# An antibody Fv against a Sphingobium YciI family protein

A surface that mixes charged and nonpolar groups poses a double problem: a binder must cover the hydrocarbon while compensating the charges for the water they lose. The site studied here, on a YciI family protein from an unclassified Sphingobium, was such a surface, with leucine, proline and methionine lying among aspartates and arginines.

Target sequence: MFIVSLHYIVDLPTVDSHMDAHVAWLKAGLADGWLLVAGRKVPRDGGILIARGVKADIEAKVATDPFVLNGVAEVTLTQFNPSFVADGLEFLKT

Starting antibody Fv: VH: QVQLVQSGAEVKKPGASVKVSCKASGYTFTEYYMQWVRQAPGQGLEWMGEIFPKSGVTEYTENFKDRVTMTRDTSTSTVYMELSSLRSEDTAVYYCARGLDEKDSMSGFYVWGQGTLVTVSS VL: DIQMTQSPSSLSASVGDRVTITCGASENFLFDLNWYQQKPGKAPKLLIYGINELADGVPSRFSGSGSGTDFTLTISSLQPEDFATYYCQNDDYKYHTFGQGTKVEIK

Here is the predicted structure of the unmutated complex.
């Protein structure tokens, strides 16, 4: 599994001018099943994605994020194995 | 002390326009979104739109986008809301409001003007 | 656009009662939910922002909760000064839609 950390490198008005495209991209990722969670950081300096799949495939998908393509955010990708999961989340181990 | 002071009450006829001012003080005017919200008598709050004073960029709700224009004068720290083609249904109190955080339209409307009553009657 | 539906539209309660107001969104959204109090003849006052954060000067008897499409404002022990209308607000990067309001009357 992957934690995808987005850090904004432009101001919030500029971030928000790209948000329609980013949200459309998030919805597509959720529908395709590789994206499991997306959320806004607190304070609002970026976002966090939780993704599942092959590393090269996740890297390729994240590179198509409108925030990445337009220089809005920088990405840090952290891979981890979900060795411990809560009841009802056992599917993450597959 | 952060304050938003609005222009006085207005009486208009149907088909006219109204321009309400909102003068800001006590903070860096250009760094905060300004919001406009109206409330018809006995009714709820209705968000109309926003302006970012630094750039002058606006966003309007669909219900108002064809009739509302928001502008600012950075030299006087003042935002204006102009509503055209007035109808009796536009009779309301019009509020300006400012968010909690700089540059963030998503921070909750923390500071409010006193409201401006606009009455549209024949 | 996301529609915000409050329930109930009005209620009556006694001083000391626990009061719960709900706000439902027409679709799941990625952004915030705020709560406002408005007394007759006054501008609205921000109570809760970011779903559950108390605004400065708001008494701790007020709390917010929820996720997805379902959100709640709770007043743990109703006081005479809490007689007001309460509004939820969807607060996203583009639109800031209010619910229709809930009037709280004290018996």
């Amino acid at each position: 599994m992957f934690i995808v950390s987005l850090h904004y490198i432009v101001d919030l008005p500029t971030v928000d001018s790209h948000m329609d495209a980013h949200v459309a991209w998030l919805k597509a990722g959720l529908a395709d099943g590789w994206l499991l969670v997306a959320g806004r950081k607190v304070p609002r300096d970026g976002g966090i994605l939780i993704a599942r799949g092959v590393k090269a495939d996740i890297e390729a998908k994240v590179a198509t994020d409108p925030f990445v393509l337009n220089g809005v955010a920088e990405v840090t990708l952290t891979q981890f194995n979900p060795s411990f999961v809560a009841d009802g989340l056992e599917f993450l181990k597959t | 002390q952060v304050q938003l002071v609005q222009s006085g009450a207005e009486v208009k006829k149907p088909g006219a326009s109204v321009k309400v001012s909102c003068k800001a003080s006590g903070y860096t005017f250009t760094e905060y979104y300004m919001q406009w919200v109206r409330q018809a008598p006995g009714q709820g709050l209705e968000w109309m739109g926003e302006i970012f004073p630094k750039s002058g960029v606006t966003e309007y709700t669909e219900n108002f986008k064809d009739r509302v224009t928001m502008t600012r004068d950075t030299s006087t720290s003042t935002v204006y809301m102009e509503l055209s083609s007035l109808r009796s249904e536009d009779t309301a109190v019009y509020y300006c409001a400012r968010g909690l955080d700089e540059k963030d339209s998503m921070s909750g409307f923390y500071v409010w003007g006193q409201g401006t009553l606009v009455t549209v009657s024949s | 656009d996301i529609q915000m539906t409050q329930s109930p539209s009005s209620l009556s309660a006694s001083v000391g009662d626990r009061v719960t107001i709900t706000c439902g969104a027409s679709e799941n959204f990625l952004f915030d939910l705020n709560w406002y109090q408005q007394k007759p003849g006054k501008a609205p006052k921000l109570l809760i922002y970011g779903i559950n954060e108390l605004a400065d000067g708001v008494p701790s008897r007020f709390s917010g909760s929820g996720s997805g499409t379902d959100f709640t404002l709770t007043i743990s022990s109703l006081q005479p000064e809490d007689f007001a209308t309460y509004y939820c607000q969807n607060d996203d990067y583009k639109y800031h839609t209010f619910g229709q309001g809930t009037k709280v009357e004290i018996k």

Binder residues are marked VH or VL and numbered sequentially along each chain; unmarked residues belong to the target. All complexes were modeled, and every binding outcome was a prediction drawn from them, not a measurement.

The helical part of the site included Leu12, Pro13, Asp16, Met19, Asp20, Val23 and Lys27. Arg40 lay on a strand, and Asp11 and Arg44 in loops.

## Trial 1: VH S105H

The S105H variant was predicted to engage the target about as strongly as the starting design. In CDR-H3, serine had only grazed Asp16, whereas histidine packed against it and formed a hydrogen bond. VL Tyr93 lost its own contact with Asp16, perhaps offsetting the gain. The swap was not kept.

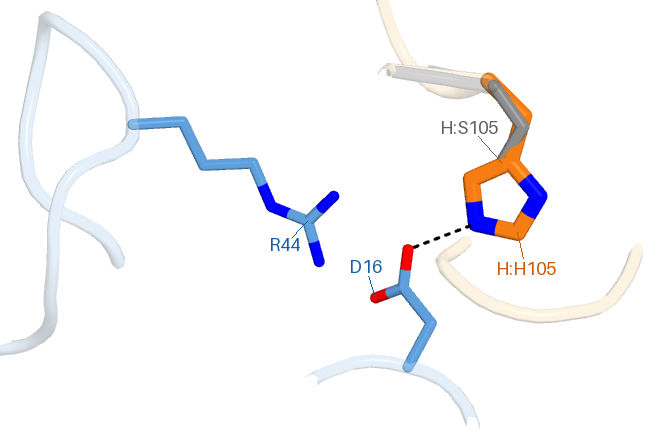
VH S105H near Asp16 and Arg44, with the old side chain gray, the new one orange and target residues blue. The close-ups each come from a single predicted structure, whose polar contacts are dashed; the discussion ignores those that don't recur across predictions.

## Trial 2: VL K94W

With K94W, predicted binding deteriorated sharply. The CDR-L3 lysine had formed a salt bridge with Asp20. Tryptophan packed against that aspartate and hydrogen-bonded to it, while VH Met106 lost contact with Arg40. A neutral donor was apparently a poor substitute for a positive charge.

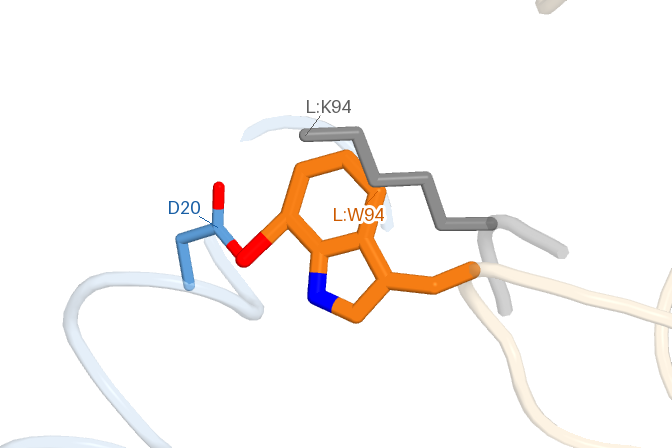
VL K94W beside Asp20.

## Trial 3: VH D104G

Modeled binding under D104G was severely impaired. This CDR-H3 aspartate had both packed against Leu12 and paired with Arg44; glycine scarcely reached the leucine and lost the salt bridge. VH Lys103 also left Pro13, and a new hydrogen bond from VH Tyr33 to Asp16 did not compensate.

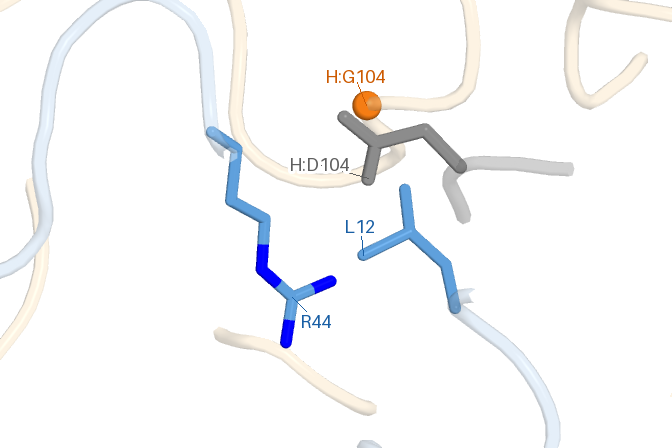
VH D104G with Leu12 and Arg44.

## Trial 4: VL Y93K

The Y93K variant was expected to bind far more loosely than the starting design. The CDR-L3 tyrosine had lain against Asp16, Met19 and Asp20, hydrogen-bonding to the last. Lysine might have seemed suited to two aspartates, but the variant could not be placed reliably on the target, suggesting that charge could not replace the ring.

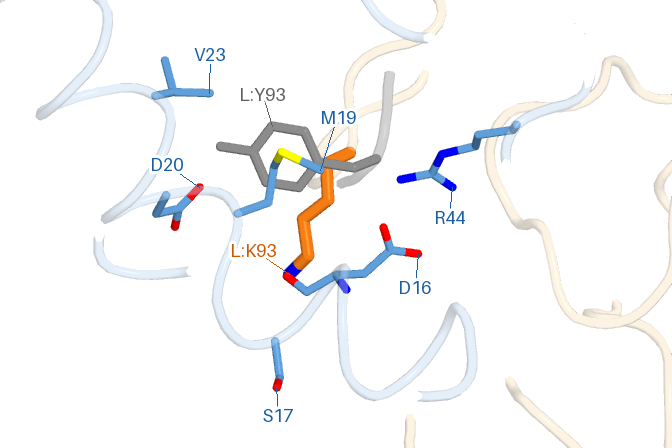
VL Y93K with target residues including Asp16, Met19 and Asp20.

## Trial 5: VH F52I

Relative to the starting design, F52I weakened predicted binding. The CDR-H2 phenylalanine had rested on Pro13, which isoleucine only brushed. Although hydrophobic, a side chain branched close to the backbone probably had the wrong shape to cover the proline ring.

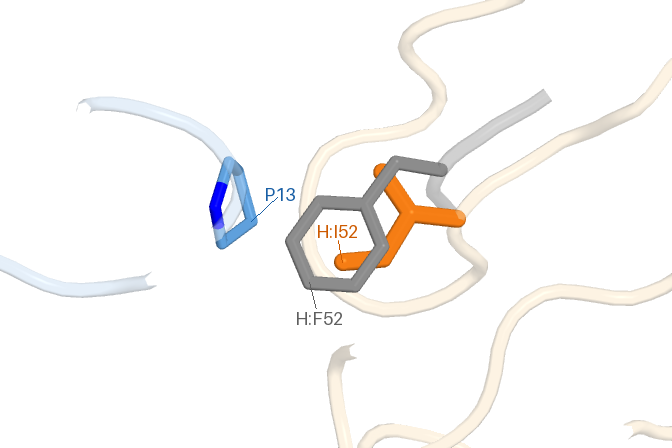
VH F52I beside Pro13.

## Trial 6: VH K103L

When K103L was introduced into CDR-H3, computed affinity roughly held. Leucine packed against Pro13 as lysine had, which implied that the contact relied on the lysine's hydrocarbon stem more than its charge. The starting design remained the best design so far.

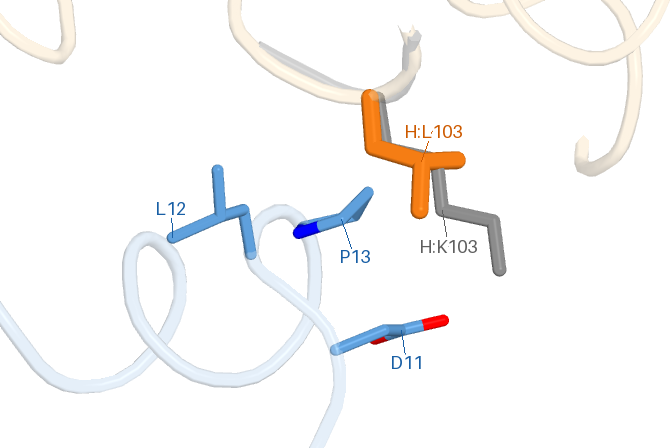
VH K103L near Asp11, Leu12 and Pro13.

## Trial 7: VH S105K

The S105K variant was predicted to engage the target more strongly than the starting design. Lysine packed against Asp16, which serine had hardly reached. No salt bridge was seen, but a positive charge near the carboxylate plausibly helped, and would explain the advantage over the mostly neutral histidine. This variant became the best design so far.

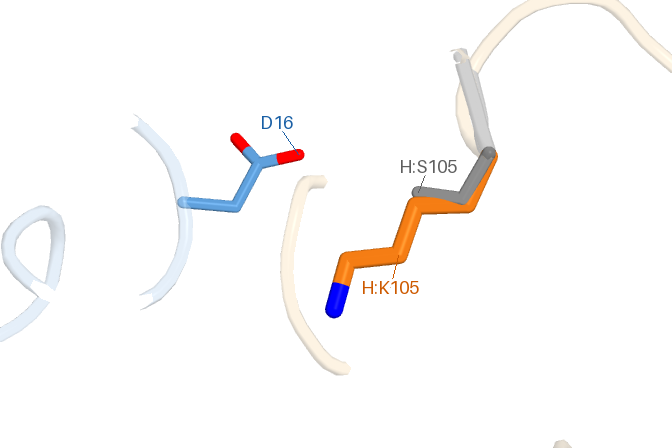
VH S105K beside Asp16.

## Trial 8: VH Y33Q

For Y33Q, predicted binding fell far below that of the best design so far. The CDR-H1 tyrosine had touched Pro13 only lightly, yet the glutamine variant had no dependable bound arrangement. So small a contact did not explain the loss; the ring may have supported the neighboring loops.

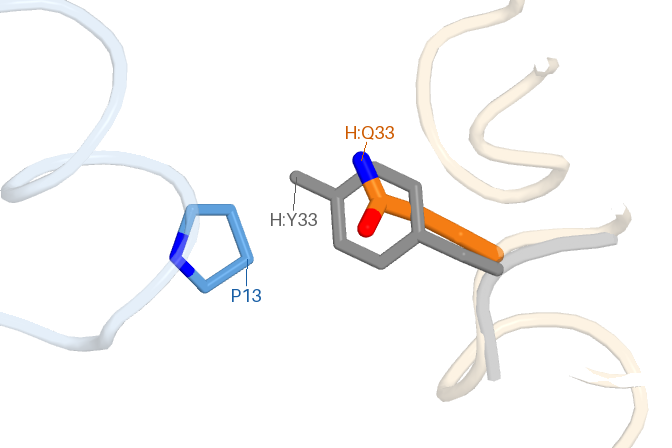
VH Y33Q near Pro13, with the variant laid onto the earlier design's pose.

## Trial 9: VH K105M

Modeled binding under K105M was greatly impaired. Methionine still packed against Asp16, but the binder shifted on the target and VL Phe29 lost a contact with Leu30. Because methionine resembles lysine in length and flexibility, the result pointed to the charge as the useful feature. Lysine stayed.

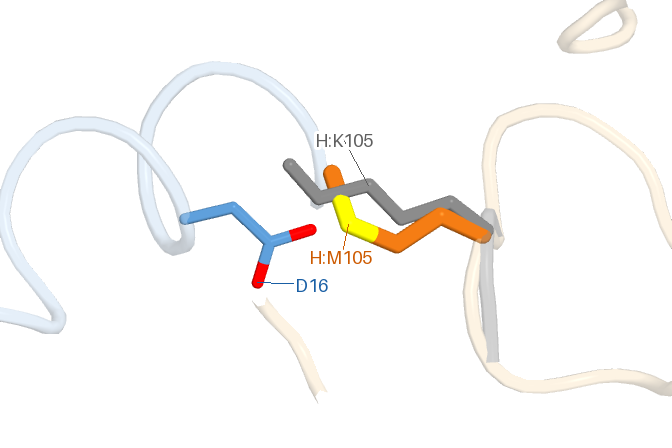
VH K105M beside Asp16.

## Trial 10: VH D104Q

The D104Q variant was expected to bind more loosely than the best design so far. Glutamine preserved the packing on Leu12 but exchanged the Arg44 salt bridge for a hydrogen bond. VL Phe31 gained contact with Met19, while VH Met106 left Arg40 and VL Phe29 left Lys27 and Leu30. Taken with the larger penalty for glycine, this suggested that both packing and charge mattered.

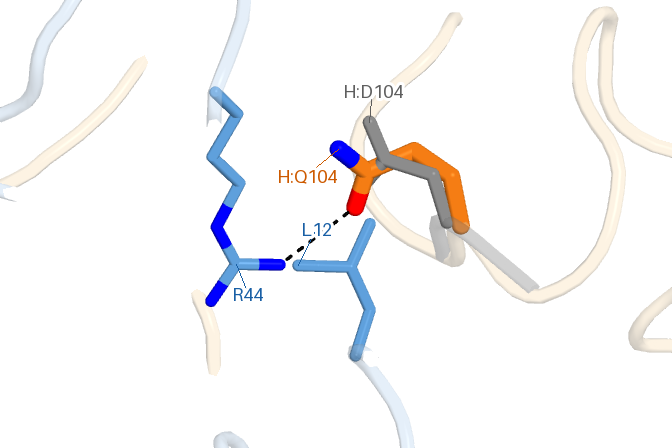
VH D104Q with Leu12 and Arg44.

## Trial 11: VL F29V

Relative to the best design so far, F29V improved predicted binding. The CDR-L1 phenylalanine had packed against Lys27 and Leu30, whereas valine made no lasting target contact. Elsewhere, VH Tyr33 settled onto Pro13 and VL Phe31 onto Met19, although VH Met106 lost Arg40. Removing a bulky peripheral group may have let the center seat better. The swap was carried forward with VH S105K.

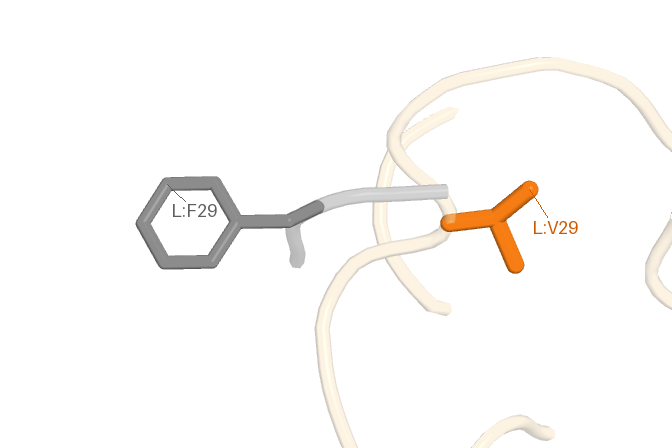
VL F29V, with the old binder laid onto the new pose and no target residue close enough to be drawn.

## Trial 12: VL Y93K

When Y93K was put into this new background, computed affinity fell steeply. The tyrosine by then covered Val23 as well as Asp16, Met19 and Asp20. As before, lysine left the complex without a trustworthy arrangement, so the two accepted swaps had apparently not relieved the dependence on tyrosine.

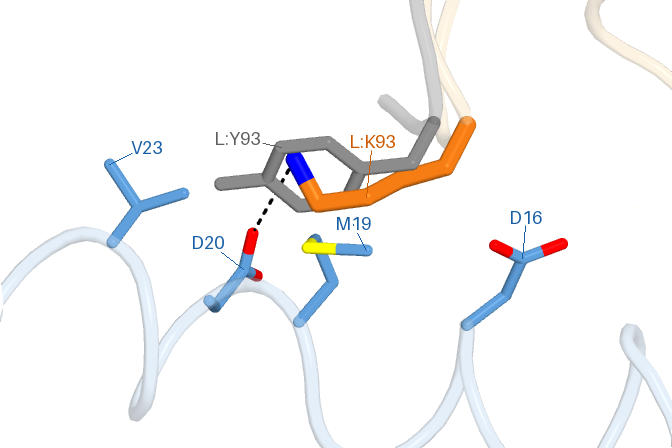
VL Y93K with Asp16, Met19, Asp20 and Val23.

## Trial 13: VL Y93G

The Y93G variant was predicted to engage the target far less strongly than the best design so far. Glycine merely skimmed Asp16 and Met19, giving up Val23 and the hydrogen bond to Asp20. A new salt bridge from VL Glu27 to the target's Lys27 did not make up the difference. Loss of the phenol, common to both replacements, was the likeliest cause.

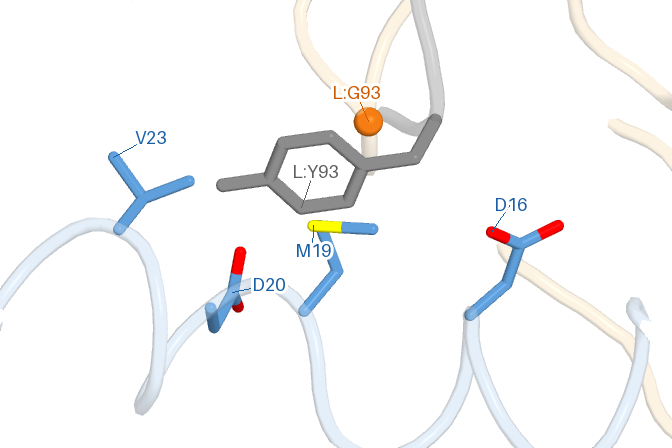
VL Y93G with Asp16, Met19, Asp20 and Val23.

## Trial 14: VH M106Q

With M106Q in CDR-H3, predicted binding deteriorated. Methionine had packed against Arg44, while glutamine made only glancing contacts with Asp16, Arg40 and Arg44. Arginine offers a hydrocarbon stem and a flat face as well as a charge, and these probably suited a thioether better than an amide.

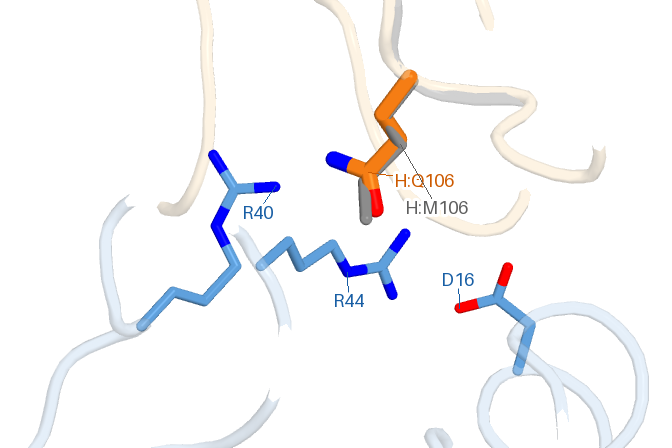
VH M106Q among Asp16, Arg40 and Arg44.

## Trial 15: VH F52L

Modeled binding under F52L was essentially preserved. Unlike isoleucine, leucine maintained the packing on Pro13, and VH Lys103 gained a salt bridge with Asp11. The position seemed to need nonpolar reach more than aromaticity. With no clear advantage, the swap was not kept.

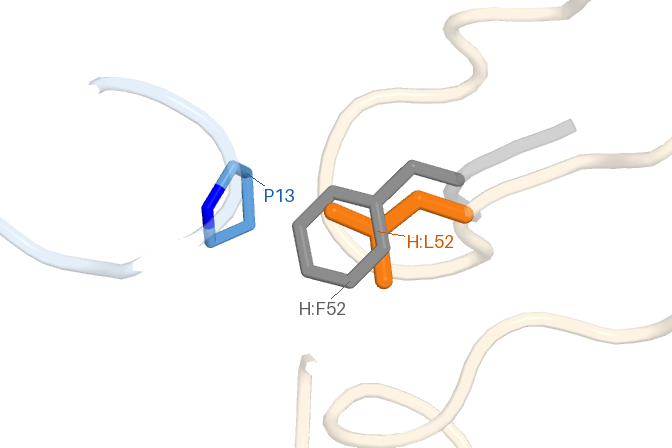
VH F52L beside Pro13.

## Trial 16: VL F31Y

The F31Y variant was expected to bind more loosely than the best design so far. The CDR-L1 phenylalanine had packed against Met19, Val23 and Arg40, with a backbone hydrogen bond to the arginine. Tyrosine touched all three only faintly, although VH Lys103 paired with Asp11. The added hydroxyl was probably hard to accommodate in this largely nonpolar niche.

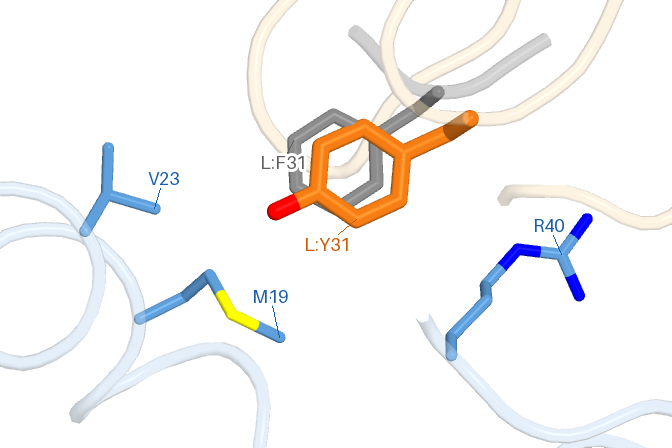
VL F31Y among Met19, Val23 and Arg40.

## Trial 17: VH Y33W

Relative to the best design so far, Y33W left predicted binding about unchanged. Tryptophan only grazed Pro13, where tyrosine had packed. Set against the glutamine result, this suggested that aromatic bulk mattered more than the proline contact itself. Tyrosine was retained.

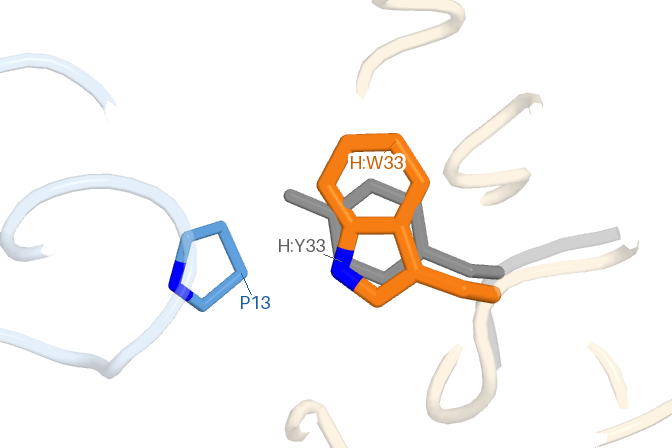
VH Y33W beside Pro13.

## The final design and the demands of the site

The best design overall carried VH S105K+VL F29V. It had a confidently modeled interface and was predicted to bind better than the starting design.

Final sequences: VH: QVQLVQSGAEVKKPGASVKVSCKASGYTFTEYYMQWVRQAPGQGLEWMGEIFPKSGVTEYTENFKDRVTMTRDTSTSTVYMELSSLRSEDTAVYYCARGLDEKDKMSGFYVWGQGTLVTVSS VL: DIQMTQSPSSLSASVGDRVTITCGASENVLFDLNWYQQKPGKAPKLLIYGINELADGVPSRFSGSGSGTDFTLTISSLQPEDFATYYCQNDDYKYHTFGQGTKVEIK

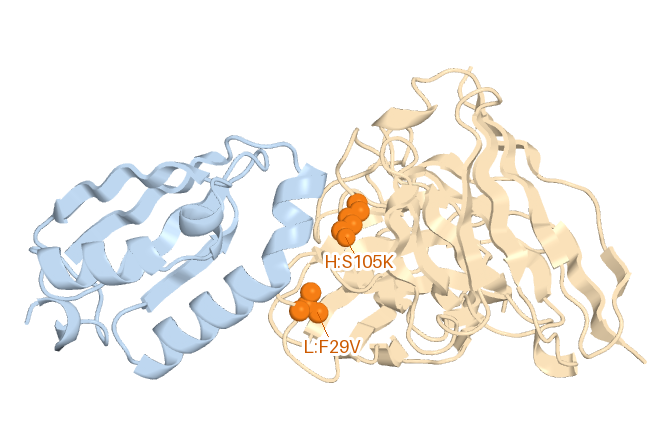
The final complex, with the target pale blue, the binder pale orange and the side chains that differ from the start as orange spheres.

The predictions favored complementary charges: lysines at VH 105 and VL 94 for Asp16 and Asp20, and aspartate at VH 104 for Arg44. Neutral replacements fared worse at each position. VL Asp32 also paired with Arg40, though it was never varied.

Among these charges, the models favored well-fitted packing: tyrosine at VL 93 across the helix, phenylalanine at VL 31 against Met19, Val23 and Arg40, and methionine at VH 106 against Arg44. Around Pro13 they accepted phenylalanine or leucine at VH 52, lysine or leucine at VH 103, and tyrosine or tryptophan at VH 33.

They argued against removing the rings at VL 93 and VH 33, adding polarity at VL 31 or VH 106, and placing isoleucine at VH 52. At the periphery, VL 29 did better as a valine that stayed clear of the target than as a phenylalanine that touched it.